# Substitutions in a nanobody designed against a DUF2383 protein

The target was a DUF2383 domain-containing protein from unclassified Planctomycetota.

Target sequence: MDAARDPAGSPPRDLARAHRSLVVDMKLALLSEIGARAIYNHLGRHAHDAELESMLGRLNQEGAEVVVRLQDLIRGLGGRPRRTSFRRRAMARILARASRVIGLRPVLRVCLNAEETVERWYGEYHLFLMRLGDRERARTCTELAEIKHLHAQALSAWIQNLPSR

Starting nanobody (VHH), numbered sequentially along the chain: QVQLQESGGGLVQAGDSLRLSCAASGRISSNDIMGWFRQAPGKEREFVAASIMVTVYADSVKGRFTISRNNAKNTVYLQMNSLKPEDTAVYYCVASAGSLVMFRLGESPSDYWGQGTQVTVSS

Predicted complex (target, then binder):
Amino acid sequence: MDAARDPAGSPPRDLARAHRSLVVDMKLALLSEIGARAIYNHLGRHAHDAELESMLGRLNQEGAEVVVRLQDLIRGLGGRPRRTSFRRRAMARILARASRVIGLRPVLRVCLNAEETVERWYGEYHLFLMRLGDRERARTCTELAEIKHLHAQALSAWIQNLPSR
Amino acid sequence: QVQLQESGGGLVQAGDSLRLSCAASGRISSNDIMGWFRQAPGKEREFVAASIMVTVYADSVKGRFTISRNNAKNTVYLQMNSLKPEDTAVYYCVASAGSLVMFRLGESPSDYWGQGTQVTVSS
């Protein structure tokens, strides 16, 4: 029998295909996480407000943990996760410098949109993994989604209640 | 509210090419998925192609179909080359704010579907 076309009841072939599909998706989430961390790092280094600097530093540090856990998920599903992305780090530097011209609020909205997007993706990875019977990885995805939810809440609160009120 | 309008379907002969277009009205982000499903007579709806930062294809169309996207116009295109009679189906444009894995299953909670355009490939 062909390993790629094993009969019904041979979970490695169907499971391997499902894992490859999920890995493609998770690699996109990883790029988003890498980019967001770079933005938080660059904005935090030049923040003029101590509370803003503290929030961005926390998001960056918690983001580092998310990156590691996401890399472990990709690896465990048979993928090879990137360690970094020079393109995303370069784009983050440009966006952070642009904030001095276009203001901080638009840049924080980009970050907020990214956090909300990956929160949604992690929630759907949970649903997908539950369909495969993989409760442990599904739980990990729920935990990642909660972290992104809290990041989105922090960013949203900052955007809505800027000190110039 | 997102509305999707497909165009470009029709009757062609085996070996011909067609280009489908789908314009979205309403708010579509560049981070949203746009893609295509098809449903042949008497068959279940099946995934064809999707575009976000990457492009993904069903195995049955790889190398023959190309998806492309113009984010400024909120429009996605499906270039279909070397058409076969088994490509005959109603082709649906789909947009989604969800994940690629749930999109491919047609089960993302955030999916918006067009009304479909008929593609018929005669022998």

All structures and binding effects described here were predicted computationally rather than measured.

## 1. P109G/S110T

The CDR3 substitutions P109G/S110T were predicted to destabilize the complex strongly, leaving the starting design as the current lead. Binder P109 and S110 had only grazed target E124 and R120, respectively, yet the variant could not be placed reliably. Because proline restricts the backbone and glycine frees it, the cost may have come from a looser loop.

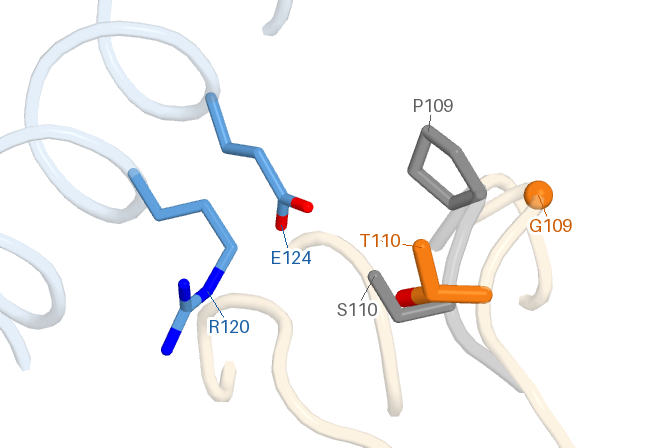
P109G/S110T laid onto the earlier pose near target R120 and E124, with old side chains gray, new ones orange and target residues blue. Throughout, dashed lines are the polar contacts of just the one model drawn; a bond that most other predictions lack is treated as absent in the text.

## 2. M53Y/L105W/E107S

M53Y/L105W/E107S was predicted to destabilize the complex and was not retained. In CDR2, Y53 still lay against target L28 but lost methionine's contact with target R88. In CDR3, the larger W105 kept target F128, reached R17 and hydrogen-bonded to S21, while binder V101 and M102 gained contacts with target Y125 and L127, respectively. S107, however, gave up the salt bridge to target R131. The losses apparently outweighed the added packing.

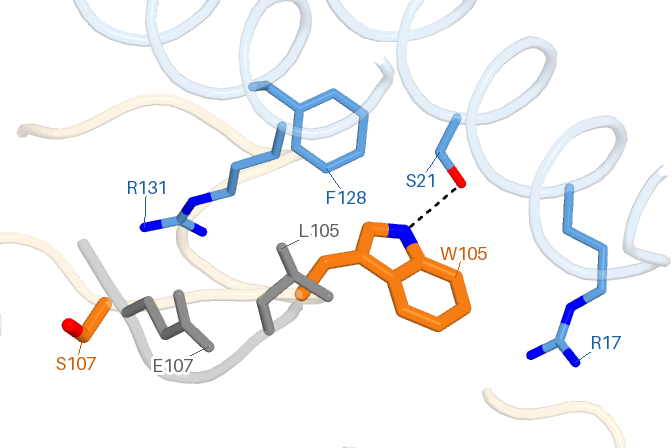
L105W and E107S with target R17, S21, F128 and R131.

## 3. S99V/L100Y/R104S

A large destabilization was predicted for S99V/L100Y/R104S, and the current lead stood. Binder S99 had nestled among target W121, E124 and Y125, hydrogen-bonding to E124, while L100 had engaged target D25 and R104 had brushed target S21. The variant had no dependable binding mode. Valine lacks serine's hydroxyl and tyrosine adds bulk, either of which could have disturbed this stretch of CDR3.

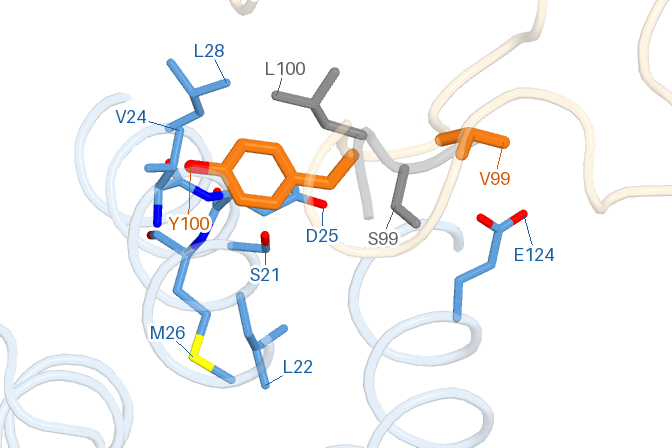
S99V and L100Y laid onto the earlier pose, with target S21, L22, V24, D25, M26, L28 and E124.

## 4. D32N

D32N, in CDR1, was predicted to stabilize the complex, and this variant became the current lead. The substitution removed a negative charge with little change in size. Neither side chain touched the target consistently, although a hydrogen bond appeared elsewhere, between binder R104 and target S21. The benefit was presumably indirect, and the contacts did not establish its cause.

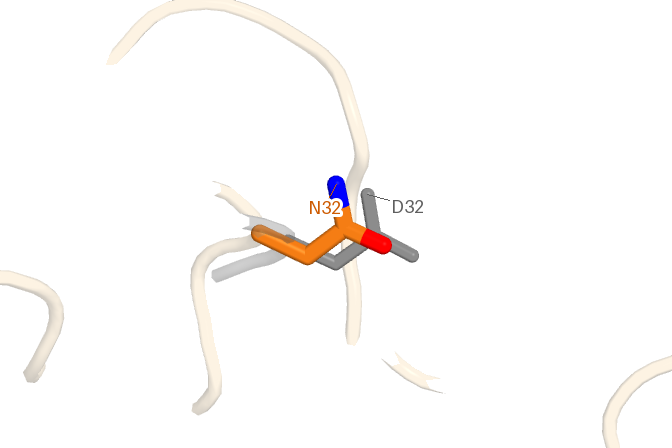
D32N, with no target residue close enough to be drawn.

## 5. S99I/S110H

With S99I/S110H, the complex was predicted to be greatly destabilized, so the D32N design remained the current lead. No reliable pose emerged. Isoleucine, like valine earlier, put a branched, nonpolar group where binder S99 had hydrogen-bonded to target E124 between W121 and Y125. This suggested a need for a small polar residue, though the bulkier H110, at a position bordering target R120, could also have contributed.

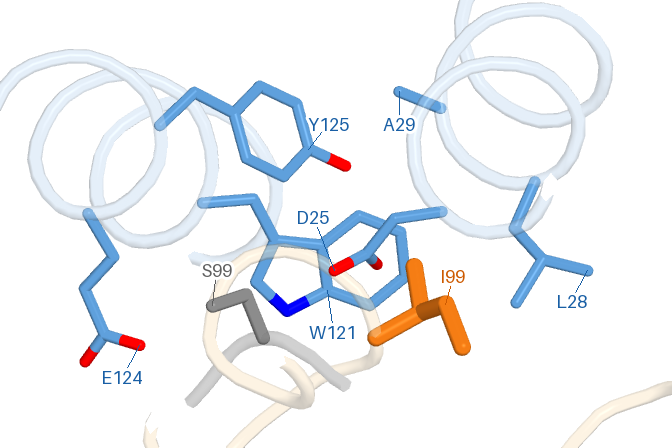
S99I laid onto the earlier pose, with target D25, L28, A29, W121, E124 and Y125.

## 6. A97L

A97L left the predicted stability essentially unchanged and was not adopted. The backbone of binder A97, in CDR3, had hydrogen-bonded to target R120 and W121. Leucine lost those bonds and instead rested against R120, whose long side chain offers some nonpolar surface. The gain and loss may have cancelled.

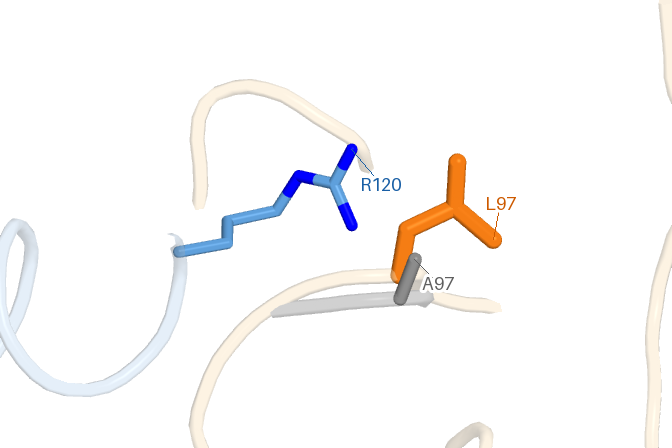
A97L beside target R120.

## 7. A97D

A97D was predicted to destabilize the complex severely and was discarded. Aspartate preserved the backbone hydrogen bonds to target R120 and W121 and also pressed against R120, so lost contacts did not explain the result. It formed no salt bridge with that arginine, and one possible cost was shielding a carboxylate from water without compensation.

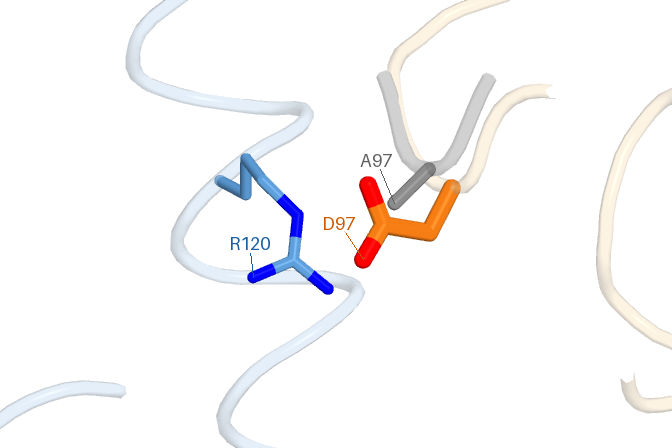
A97D beside target R120.

## 8. N31S/V101A/L105Y

For N31S/V101A/L105Y, the prediction was strong destabilization, and the current lead was kept. The variant's position on the target was uncertain. Binder V101 had filled a site lined by target S21, L22, D25 and F128, which alanine would probably leave partly empty. Its effect could not be separated from those of replacing binder L105, against target F128, and binder N31, at the edge of target T117 and W121.

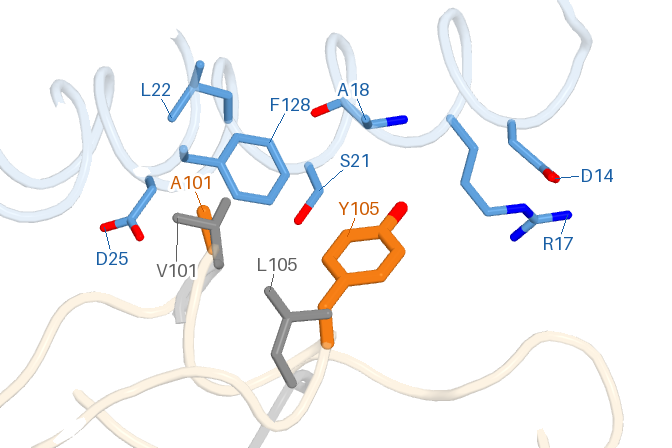
V101A and L105Y with target D14, R17, A18, S21, L22, D25 and F128.

## 9. R104K/L105P

R104K/L105P was predicted to destabilize the complex markedly and was set aside. Binder R104 had hydrogen-bonded to target S21, and L105 had leaned on target F128, but the variant yielded no trustworthy pose. Lysine keeps arginine's charge with a different hydrogen-bonding geometry, while proline shortens the hydrophobic reach and may have distorted CDR3.

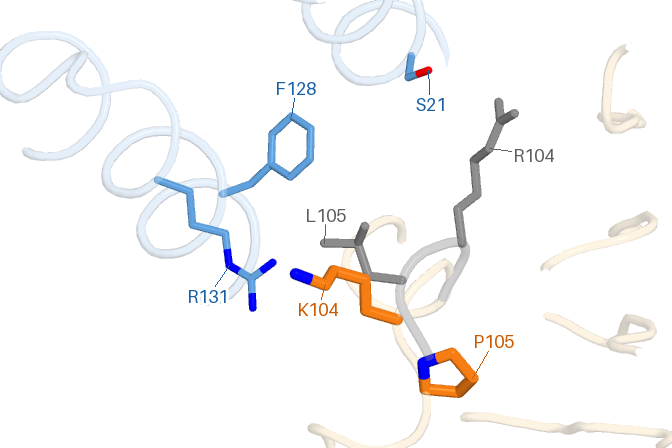
R104K/L105P laid onto the earlier pose, with target S21, F128 and R131.

## 10. V101L

The single substitution V101L brought a large predicted destabilization and was not carried forward. Leucine still touched target S21, L22, D25 and F128 and kept the backbone hydrogen bond to D25. Nearby, however, packing was lost between binder S99 and target Y125, and between binder L100 and target D25. The longer side chain probably fitted only by displacing its neighbours.

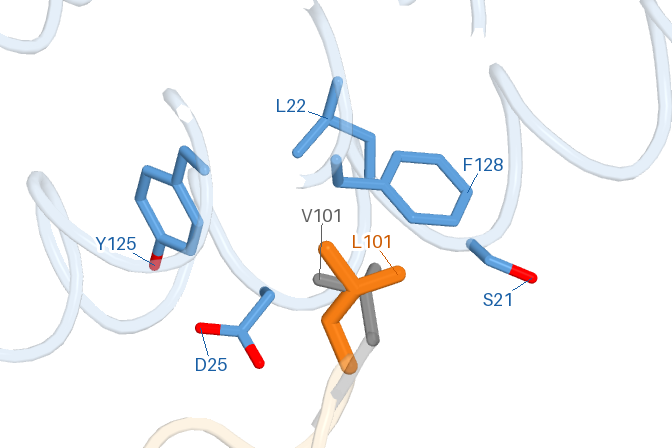
V101L among target S21, L22, D25, Y125 and F128.

## 11. N31D/I52M/D59Y

N31D/I52M/D59Y was predicted to destabilize the complex, leaving the current lead in place. Binder M52 preserved isoleucine's contacts with target L28 and W121, but Y59 forfeited the salt bridge to target R17, and D31 made no lasting contact. Binder S99 and L100 also lost their packing against target W121 and D25, respectively. A new contact between binder P109 and target E124 evidently did not compensate.

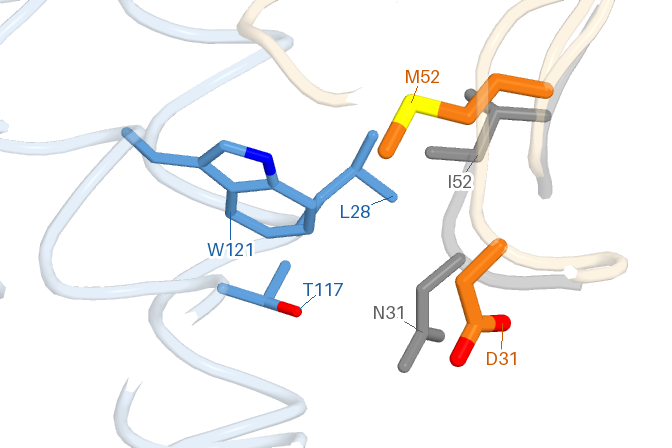
I52M and N31D with target L28, T117 and W121.

## 12. S29R/M53G

Stabilization of the complex was predicted for S29R/M53G, which joined D32N in the current lead. Binder R29 reached target N113, whereas the shorter serine had made no persistent contact, and binder N31 gained hydrogen bonds to target N113 and T117. Glycine gave up methionine's contacts with target L28, L31 and R88. Closer engagement of CDR1 plausibly outweighed that loss, but whether it arose from the arginine, the reduced bulk in CDR2 or both was unresolved.

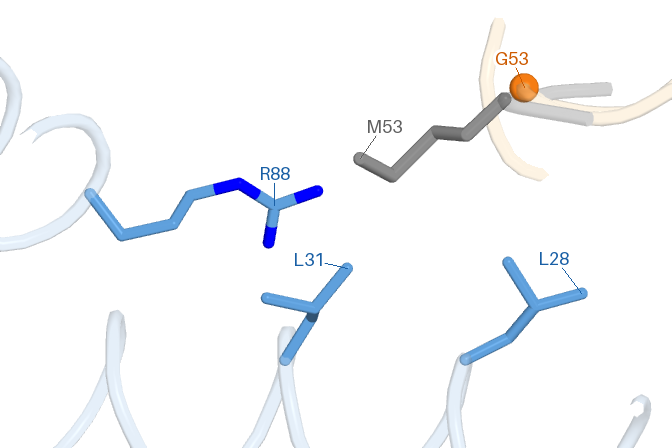
M53G with target L28, L31 and R88.

## 13. A97L

On the updated lead, A97L had no appreciable effect on predicted stability and was not kept. Leucine lay against target R120 and this time retained the backbone hydrogen bond to it, while losing the one to W121. Binder R27 also approached target R120, and repulsion between their positive charges may have helped offset the added packing.

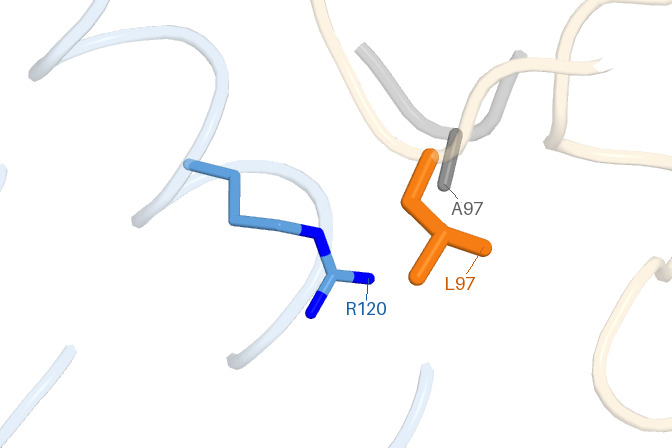
A97L next to target R120.

## 14. L100M/E107R

L100M/E107R was predicted to destabilize the complex and was dropped. Binder M100 kept the backbone hydrogen bond to target D25 but lacked leucine's packing there. E107R replaced the salt bridge to target R131 with two positive charges in proximity. Together with variant 2, this pointed to a preference for an acidic residue at 107, although neither variant isolated it.

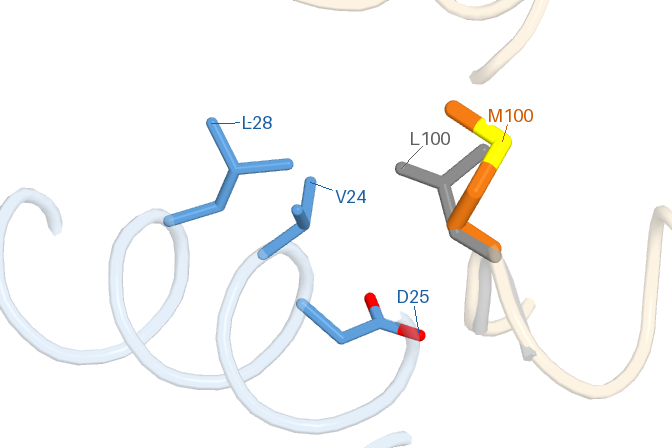
L100M with target V24, D25 and L28.

## 15. N31I/G98L/L100W

Severe destabilization was predicted for N31I/G98L/L100W, so the current lead was unchanged. The variant could not be positioned with confidence. Isoleucine lacks the amide suited to binder N31's hydrogen bonds with target N113 and T117. The other substitutions added bulk where the backbones of G98 and L100 had bonded to target W121 and D25, possibly preventing the loop's close approach.

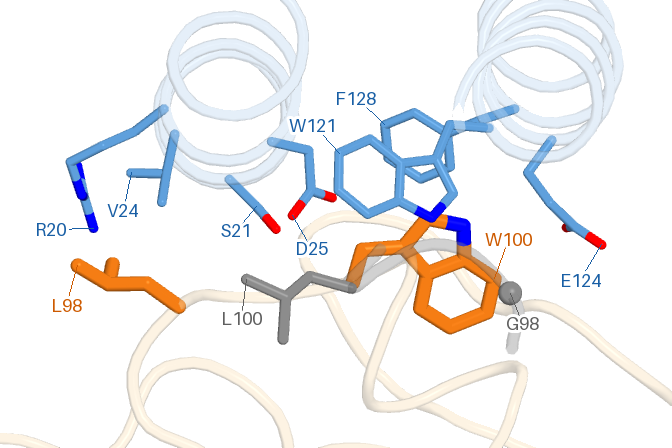
G98L and L100W with target R20, S21, V24, D25, W121, E124 and F128.

## 16. V101L

Repeated on the current lead, V101L was again predicted to destabilize the complex strongly and was rejected. Leucine kept valine's contacts, but binder S99 and L100 once more lost packing against target Y125 and D25. Binder A97 also lost its backbone hydrogen bond to target W121. The recurrence supported the inference that this site had little room beyond a valine.

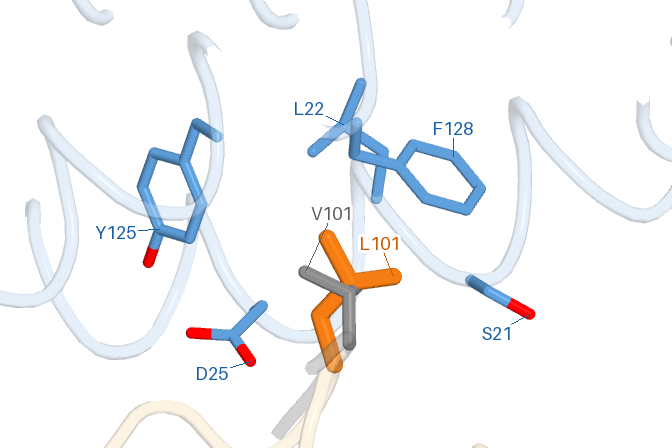
V101L surrounded by target S21, L22, D25, Y125 and F128.

## 17. V54I/A97L/R104Q

V54I/A97L/R104Q was predicted to stabilize the complex and was carried into the current lead. Binder I54 kept the hydrophobic contact with target L28, and Q104, like the arginine it replaced, only skimmed target S21. L97 added packing against target R120, keeping the backbone bond to it but not to W121, and binder P109 settled against target E124. Since A97L alone had been neutral, the gain probably involved the larger I54, the charge removed at 104 or the combination.

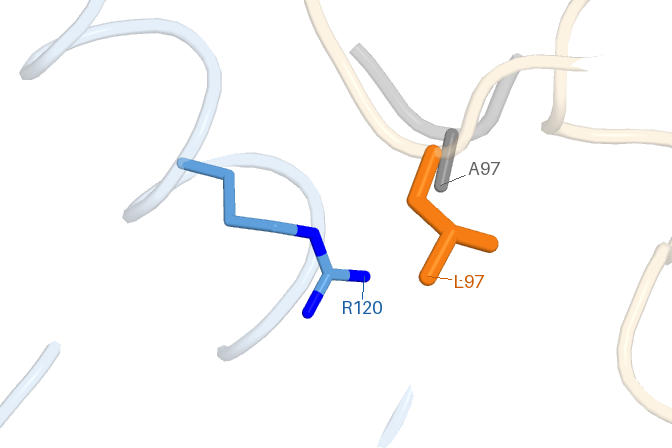
A97L alongside target R120.

## 18. L100P

L100P was predicted to destabilize the complex greatly and did not replace the current lead. No credible pose was obtained. Binder L100 had rested against target D25 and hydrogen-bonded to it through the backbone. Proline has no amide hydrogen to donate and constrains the chain, so it probably disrupted both that bond and the loop's shape.

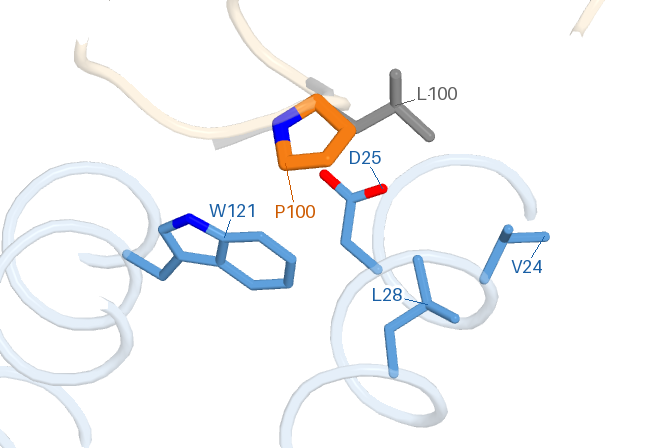
L100P with target V24, D25, L28 and W121.

## Resulting design and target preferences

The best design was variant 17, which carried S29R/D32N/M53G/V54I/A97L/R104Q. Its interface was modelled with confidence, and its complex was predicted to be far more stable than the starting one.

Final sequence: QVQLQESGGGLVQAGDSLRLSCAASGRIRSNNIMGWFRQAPGKEREFVAASIGITVYADSVKGRFTISRNNAKNTVYLQMNSLKPEDTAVYYCVASLGSLVMFQLGESPSDYWGQGTQVTVSS

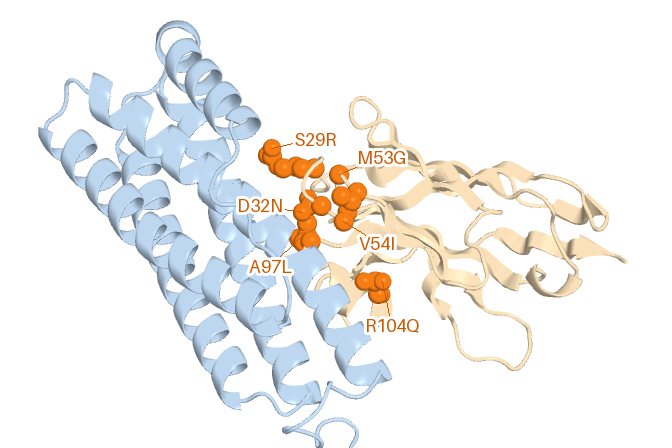
The whole final complex, with the target pale blue, the binder pale orange and side chains that differ from the start as orange spheres.

The predictions favored a CDR3 lying close against the target helices, with the backbone of binder residues 97–101 hydrogen-bonded to target R120, W121, E124 and D25. Valine at 101 was the clearest side-chain preference, since even leucine was costly. Position 97 accepted alanine or leucine but not aspartate, and position 100 favored leucine over proline. Evidence from combined substitutions also supported glycine at 98, a small hydrogen-bonding serine at 99 and proline at 109.

Around this core, the favored design kept hydrophobic M102 and L105 against target F128, I52 against target W121 and I54 against target L28, while position 53 needed no side chain. Its polar contacts paired acidic E107 with target R131 and S108 with target E124. In CDR1, a long R29 and the amide-bearing N31 met target N113, and neutral asparagine was preferred to aspartate at binder position 32. The predictions argued against adding bulk at 98–101, introducing proline into the contacting stretch of CDR3, and removing or reversing the charge at 107.